# Editing a nanobody against a ribonuclease P protein

The target is the ribonuclease P protein component from Chloroflexota.

Target sequence: MCPKTLRKSTTRIKSSQEIQAIRRSGQSVSDERMALVFLPNGLAYSRAAVLASKAVGGAVQRNRCKRILRARLAQSWAEIKPGFDILVVARKHLLESTPSEVDQSFQKLLVWAGINNKQTDDGTNYTGSGS

Starting nanobody, numbered sequentially along the chain: QVQLQESGGGLVQPGGSLRLSCIASGRIDDNYIMGWFRQVPGKERTFVSGIWLATGSGYYVNSVKGRFTISRDRAKNTVYLQMNSLKPEDTAVYYCAAKELRSPSEYWGQGTQVTVSS

Predicted starting complex, target first:
């Protein structure tokens, strides 16, 4: 919590109750590396939490996933639309991905979710491959 | 298995209007988002607009807000992009796309050319 005149670049959701409410009620978009689960929060700013279950591995693997995703959130915070509670959930292929692949996953999911803050044609690059 | 076919592109004067259509074949349901992207030669494909099929809620990049409207006709398995007040900067190939929410799967159309020129 910032003092009344200070700003933070990232605001974390810490309450288990709040996290479970988002899991139950939020919209979800995912790929093989991560999922975004999100909903409007009624605030002037967004909040986020990072989750990793036993599906990604043991405690060491889960902690590494969380560290990767927290770093991504911190670097990209300005690109997230304000007013949302967001869970970033690690999935199995995250640990075998390069930093560039993780960044692409995160950016593409923000675009599809409609919660990316960068809203010019040249602000969000998307190289979709036709199948 | 989803196949997408765009139509409605063409040549129009600045200030004019076009309506793009995207007909989906195969199963498209509430587990999808559909959207429009565009590509100018020499640049990467960029997002224009999307619609959550579960709710019909549409969203847009700032450069097209107020001018473009995305909508869907569930019975016809079709998504539309109504483009009003067109500008030369809107000239691009427009692609329809679909994203399955809980998988990596994305599907893309072949694109339709929109040219805004006097």
């Amino acid at each position: 919590m910032c003092p009344k005149t200070l700003r933070k670049s990232t605001t974390r959701i810490k309450s288990s109750q709040e996290i479970q409410a988002i899991r139950r009620s939020g919209q979800s978009v995912s790929d093989e590396r991560m999922a975004l689960v999100f909903l409007p929060n009624g605030l002037a700013y967004s909040r986020a939490a990072v989750l990793a279950s036993k599906a990604v591995g043991g405690a060491v693997q889960r902690n590494r996933c969380k560290r990767i995703l927290r770093a991504r959130l911190a670097q990209s915070w300005a690109e997230i639309k304000p007013g949302f509670d967001i869970l970033v959930v690690a999935r199995k292929h995250l640990l075998e991905s390069t930093p560039s692949e993780v960044d692409q996953s995160f950016q593409k999911l923000l675009v599809w979710a409609g919660i990316n803050n960068k809203q010019t044609d040249d602000g969000t690059n998307y190289t979709g491959s036709g199948s | 298995q989803v196949q997408l076919q765009e139509s409605g592109g063409g040549l129009v004067q600045p200030g004019g209007s076009l309506r793009l259509s995207c007909i989906a074949s195969g199963r498209i349901d509430d587990n999808y988002i559909m959207g429009w992207f565009r590509q100018v030669p020499g640049k990467e494909r960029t997002f224009v607009s999307g619609i959550w099929l579960a709710t019909g809620s549409g969203y847009y990049v700032n450069s097209v807000k107020g001018r473009f409207t995305i909508s869907r006709d569930r019975a016809k398995n079709t998504v539309y992009l109504q483009m009003n007040s067109l500008k030369p900067e809107d000239t691009a190939v427009y692609y329809c796309a679909a994203k399955e929410l809980r998988s990596p799967s994305e599907y893309w159309g072949q694109g339709t050319q929109v040219t805004v020129s006097s």

All structures and binding outcomes here are computed predictions, and none comes from an experiment.

## 1. T55S and L101A

Binder T55, in CDR2, has no steady target contact, while L101, in CDR3, hydrogen-bonds to target S30 through its backbone. As far as predicted binding goes, the pair is beneficial, and it becomes the reference.

S55 stays free. A101 keeps the backbone-to-backbone bond, and neighboring R102 now packs on target S28 and bonds to S30. A smaller side chain may help the loop settle against this target strand, though neither edit is tested alone.

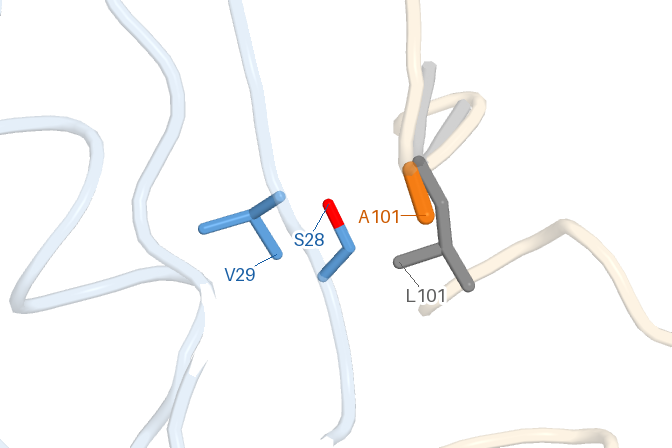
L101A near target S28 and V29, with the old side chain gray, the new one orange and target residues blue. These views use one predicted model apiece and draw its polar contacts as dashes; the description keeps to bonds found in a majority of the models.

## 2. R102T, P104G and E106R

In CDR3, R102 touches target S28 and S30, P104 rests on target D31 and E32, and E106 hydrogen-bonds to target W112 and Y126. This candidate is worth a look, because it severely impairs predicted binding.

The model cannot place it with confidence. Losing proline's rigidity while changing the other contact residues may unsettle the loop.

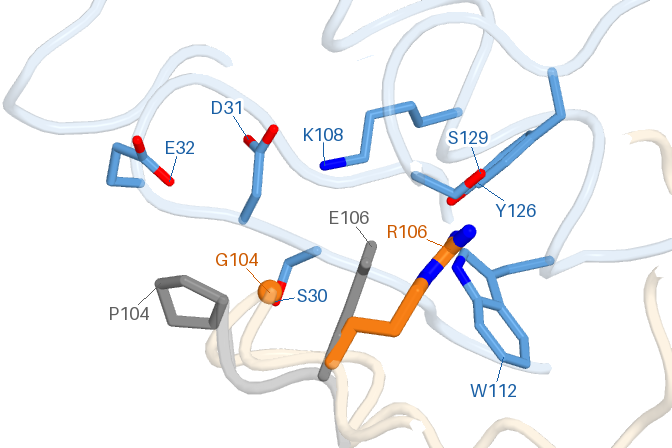
E106R and P104G on the reference pose, near target D31, E32, W112 and Y126.

## 3. I33V, A101G and P104V

I33, in CDR1, packs on target W112, A101 pairs with the backbone of target S30, and P104 touches target D31 and E32. On the matter of these edits, predicted binding suffers.

V33 and G101 keep their partners, but V104 reaches only D31. The lost E32 contact and a floppier CDR3 are plausible causes.

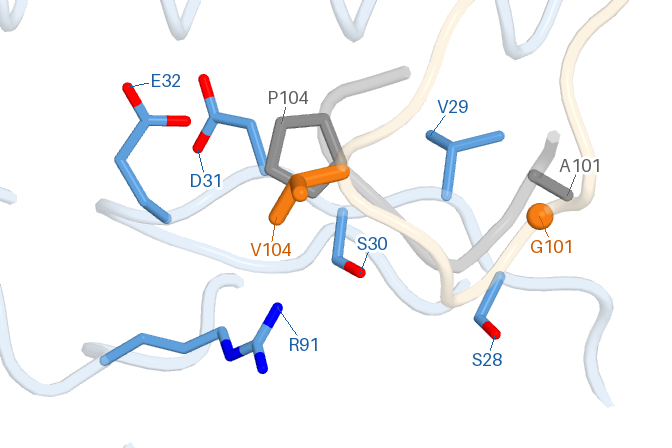
P104V and A101G beside target S30, D31 and E32.

## 4. W52F and K99L

W52, in CDR2, packs on target Q27, F38 and A113 and hydrogen-bonds to the A113 backbone. K99, in CDR3, packs on target W112 and bonds to the backbone of target S30. For modelled binding, the pair is strongly detrimental.

F52 retains Q27 and F38, and L99 retains W112, but neither side chain can donate a hydrogen bond. Binder A101 also loses its pairing with S30. Added packing by I33 and Y59 apparently cannot replace these polar anchors.

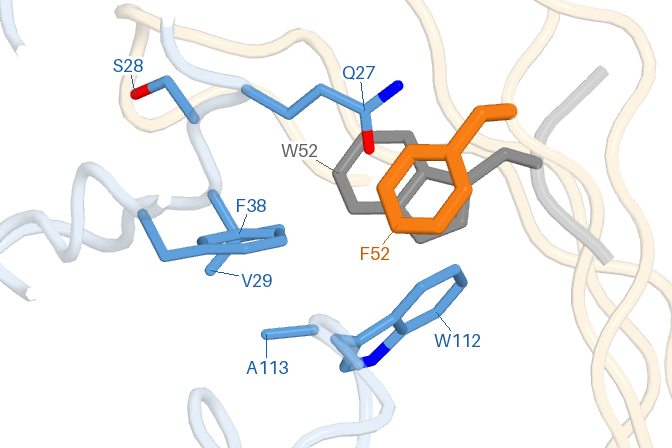
W52F among target Q27, F38 and A113.

## 5. Y59A, A101G and E106K

Y59, in CDR2, bonds to the backbone of target W112 and packs on target G114. A101 pairs with target S30, and E106 bonds to W112 and target Y126. The set merits a look, because it sharply weakens predicted binding.

No reliable pose emerges. Removing the ring at 59, loosening the backbone at 101 and reversing the charge at 106 could each contribute.

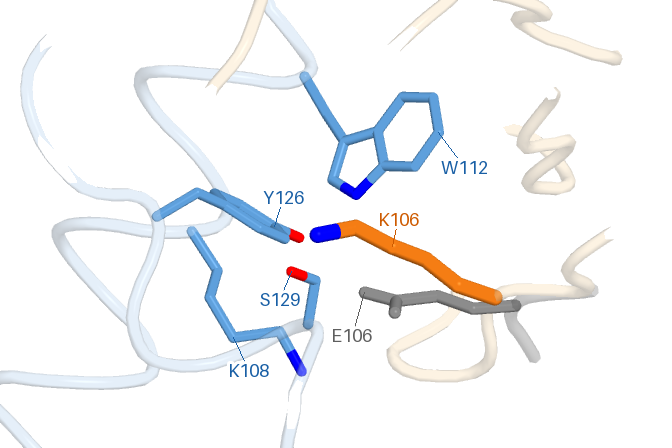
E106K on the reference pose, near target K108, W112 and Y126.

## 6. G35Q, Y59W and A97M

G35, in CDR1, grazes target W112, and A97, at the base of CDR3, packs on it. Y59 contacts the W112 backbone and target G114. With these edits, computed binding suffers badly.

The complex is too uncertain to read contacts from. Every replacement is larger, so crowding around W112 is a reasonable guess.

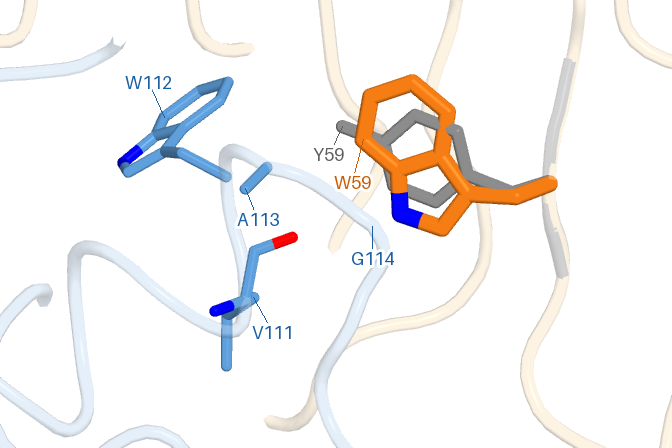
Y59W on the reference pose, beside target V111 through G114.

## 7. A97V and S103A

A97 sits against target W112, and S103, in CDR3, only brushes target S30 and D31. As far as predicted binding goes, this pair is very detrimental.

V97 still touches W112, and A103 has no steady partner. The binder shifts, separating W52 from target A113 and N62 from target Q119. Even valine's modest extra bulk may keep W112 from seating properly.

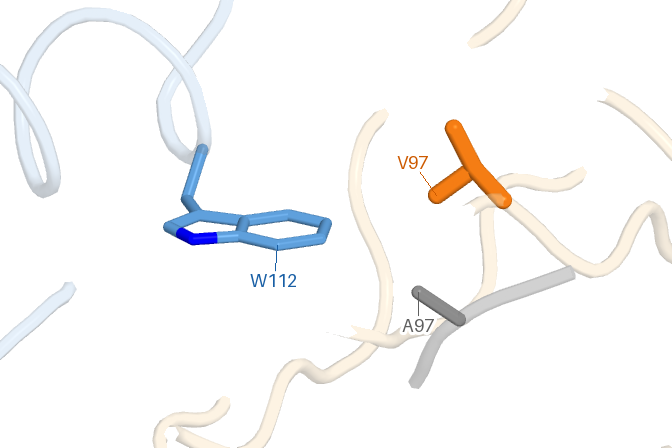
A97V next to target W112.

## 8. W52R and E106D

W52 spans target Q27, F38 and A113, while E106 bonds to target W112 and Y126. This pair deserves a look, because it greatly impairs modelled binding.

R52 keeps only Q27, and the shorter D106 only Y126. Binder R45 loses Y126, and R102 loses target S28. A flexible, charged arginine is probably a poor substitute for a broad ring against F38 and A113.

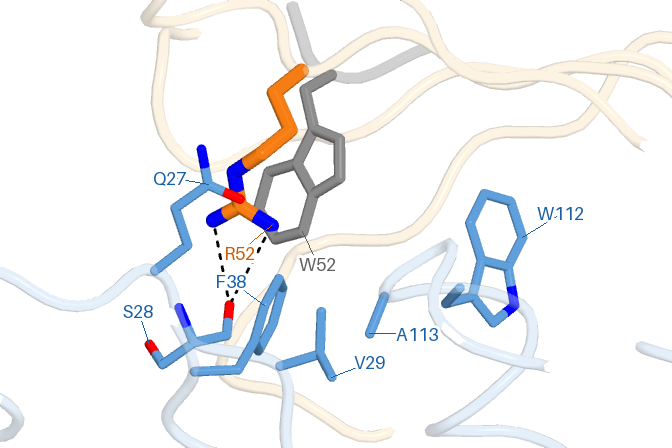
W52R near target Q27, F38 and A113.

## 9. I33E and A97T

Binder I33 and A97 both give target W112 a nonpolar surface to rest on. When they are edited together, predicted binding suffers heavily.

The model finds no convincing arrangement. Burying a charge and a hydroxyl beside the tryptophan would cost them their water, probably with little in return.

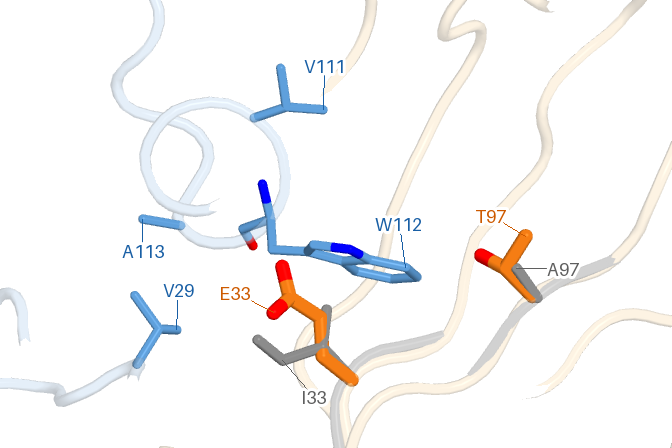
I33E and A97T on the reference pose, around target W112.

## 10. Y59Q, A98L and K99R

Y59 contacts target W112 and G114. In CDR3, A98 skims W112, and K99 packs on it while bonding to target S30. For expected binding, the combination is highly detrimental.

Its placement is uncertain. Arginine preserves the charge but has a wider tip, which, along with leucine's bulk, may crowd W112. The ring at 59 is gone too.

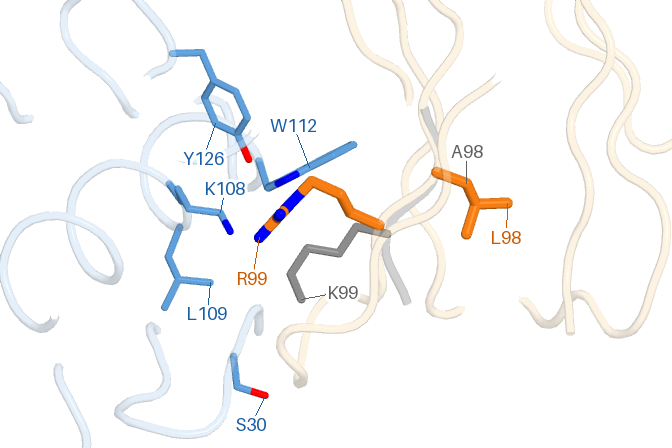
K99R and A98L on the reference pose, near target S30 and W112.

## 11. I33K, Y59F and A97D

I33 and A97 pack on target W112, while Y59 bonds to its backbone and touches target G114. This candidate is worth examining, because it drastically reduces predicted binding.

There is no dependable pose. Charges against the W112 ring are the likeliest problem, and they obscure any effect of removing the hydroxyl at 59.

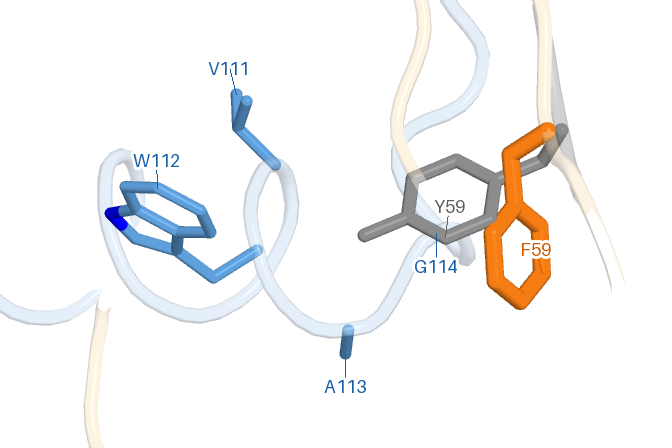
Y59F on the reference pose, beside target W112, A113 and G114.

## 12. M34R and A97F

M34, in CDR1, has only marginal contact with target W112, whereas A97 packs against it. On the matter of this pair, modelled binding suffers severely.

Again the binder cannot be placed reliably. Phenylalanine may fill the space W112 needs, and since position 34 usually points into a nanobody's core, arginine could disturb the fold.

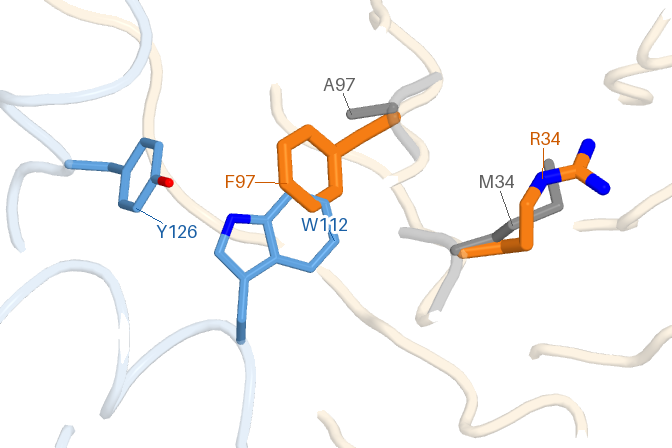
A97F and M34R on the reference pose, near target W112 and Y126.

## 13. M34F, A101L and R102Y

M34 grazes target W112, A101 pairs with target S30, and R102 contacts target S28 and S30. As far as predicted binding goes, the set is detrimental.

F34 remains marginal, and L101 recovers its original S30 bonding. Y102 keeps S28 but loses S30, and binder N62 leaves target Q119. This fits the idea that A101 with R102 suits the strand better.

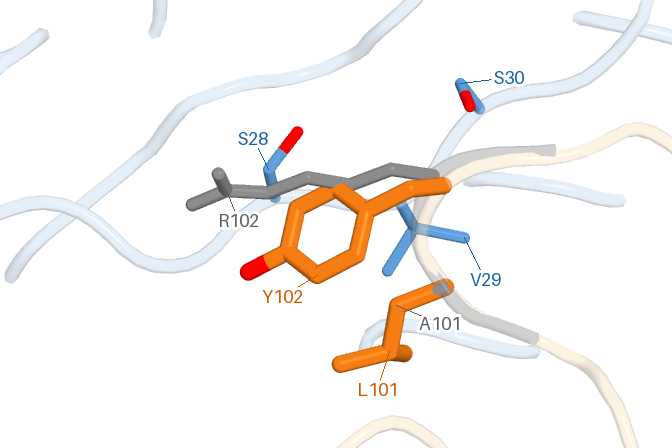
A101L and R102Y along target S28, V29 and S30.

## 14. A97L and P104F

A97 touches target W112, and P104 lies on target D31 and E32. The pair is worth a look, because it greatly weakens computed binding.

L97 still touches W112, and F104 adds target R91 to the proline's contacts, but binder E106 loses its bond to W112. Extra contact evidently does not guarantee a better fit, and leucine may be nudging the tryptophan out of place.

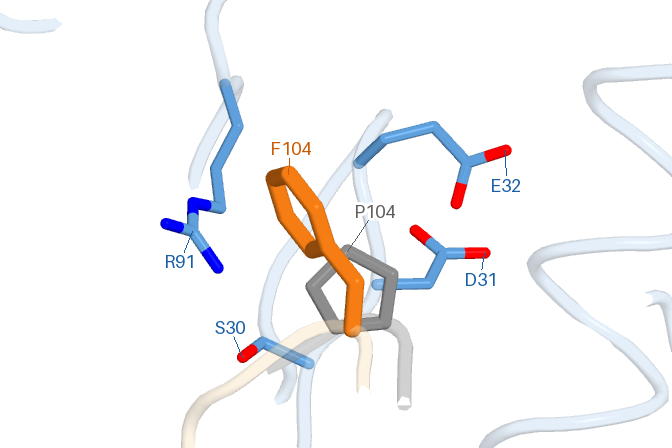
P104F near target D31, E32 and R91.

## 15. W52F, Y59D and S103T

W52 contacts target Q27, F38 and A113, Y59 contacts target W112 and G114, and S103 brushes target S30 and D31. With these edits, predicted binding suffers badly.

The pose moves, and the binder's framework loses contacts with target Y126 and Q119. F52 gains target V29 but loses A113, D59 forms a salt bridge with target K81 but leaves W112, and T103 stays peripheral. The salt bridge seemingly cannot repay the lost hold on the helix carrying W112 and A113.

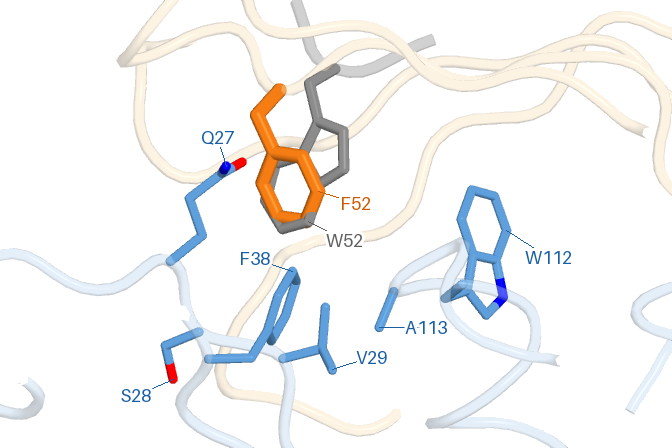
W52F beside target Q27, V29, F38 and A113.

## 16. G58V, Y59F and E106H

G58, in CDR2, has no steady partner. Y59 bonds to the backbone of target W112 and touches target G114, and E106 bonds to W112 and target Y126. For predicted binding, this combination is beneficial, and it becomes the reference.

The binder shifts. V58 packs on target D122, F59 lies against W112, A113 and G114, and H106 has no steady contact. Framework residues F37, R45 and W108 release Y126. In exchange, F47 packs on target Q119, while Y60 and N62 pair backbone to backbone with target T120 and K118, respectively. The gain probably comes from this new grip on the target loop, though no single edit can be credited.

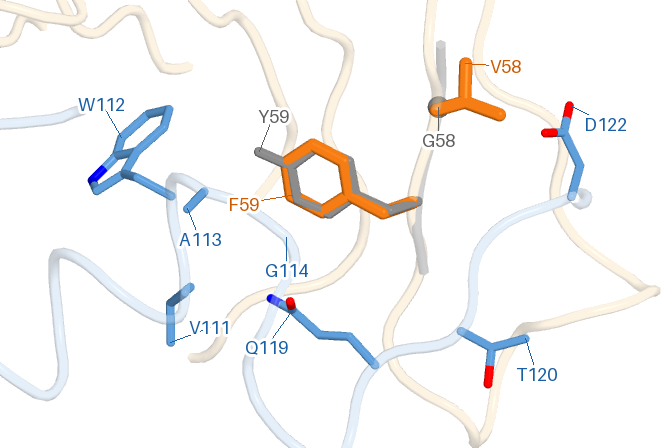
Y59F and G58V near target W112, A113, G114 and D122, with the old binder laid onto the new pose.

## 17. W52V, S57N and A101L

W52 holds target Q27, F38 and A113, its CDR2 neighbor S57 has no steady contact, and A101 pairs with target S30. This set merits a look, because it severely impairs modelled binding.

No trustworthy pose results. Valine has neither tryptophan's reach nor its hydrogen-bond donor, making it the main suspect, although leucine at 101 may add to the loss.

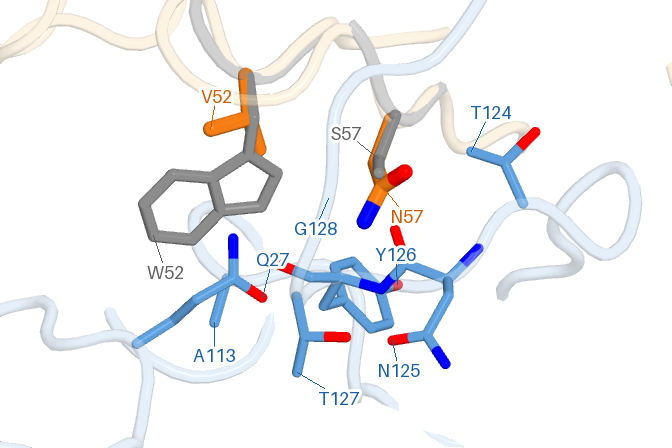
W52V and S57N on the reference pose, near target Q27, A113 and Y126.

## 18. W52F, S55T and V58G

W52 contacts target Q27, F38 and A113, S55 skims Q27, and V58 packs on target D122. On the matter of these edits, predicted binding suffers greatly.

F52 loses F38 and the bond to A113, T55 stays marginal, and G58 loses D122. The pose shifts, and the framework contacts gained with target K118, Q119 and T120 disappear. Valine may help support that pairing, but the change at 52 prevents a clean conclusion.

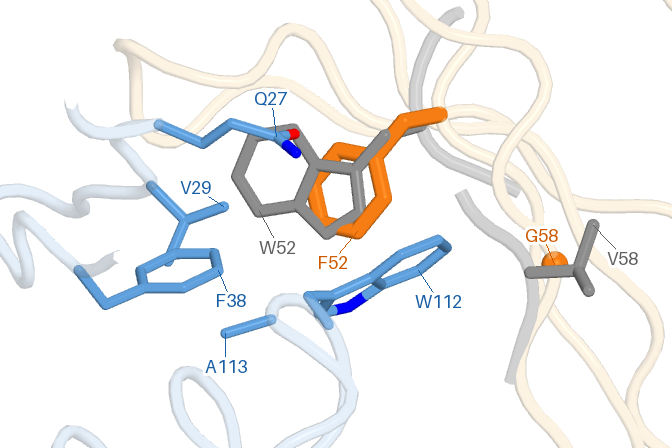
W52F and V58G near target Q27, F38 and A113, with the old binder laid onto the new pose.

## What this target wants

The best design is candidate 16, carrying T55S, G58V, Y59F, L101A and E106H. Its interface is modelled with confidence, and it is predicted to bind far better than the starting nanobody.

Final sequence: QVQLQESGGGLVQPGGSLRLSCIASGRIDDNYIMGWFRQVPGKERTFVSGIWLASGSVFYVNSVKGRFTISRDRAKNTVYLQMNSLKPEDTAVYYCAAKEARSPSHYWGQGTQVTVSS

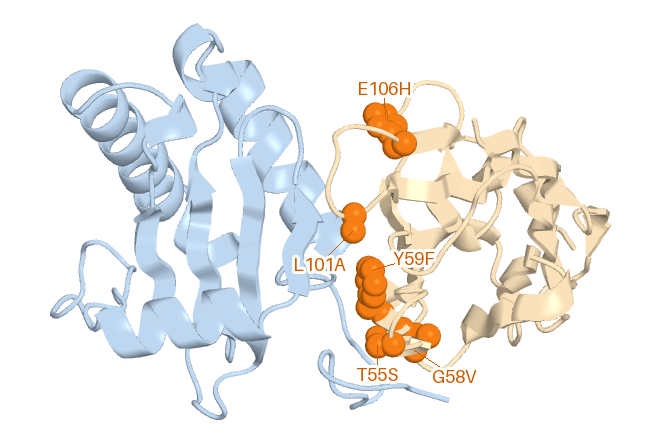
The final complex, with the target pale blue, the binder pale orange and side chains that differ from the start as orange spheres.

The predictions favor a snug, largely nonpolar seat for target W112, formed by binder I33, F37, F59, A97 and the stem of K99. They also favor tryptophan at binder 52, which spans target Q27, F38 and A113 and donates a backbone-directed hydrogen bond.

Along target S28 to E32, the favored CDR3 has lysine at 99 to bond to S30, a small alanine at 101 for backbone pairing, arginine at 102 and proline at 104. On the target loop from K118 to D122, the best model uses packing by binder F47 and V58 and backbone pairing by Y60 and N62. Contacts with target Y126 appear expendable when that grip forms.

The predictions argue against enlarging binder A97, putting charge at 33 or 97, replacing W52, or removing the aromatic ring at 59. Every candidate with one of these changes is predicted to bind far worse, though each also carries other edits, so the recurring patterns are firmer evidence than any single substitution.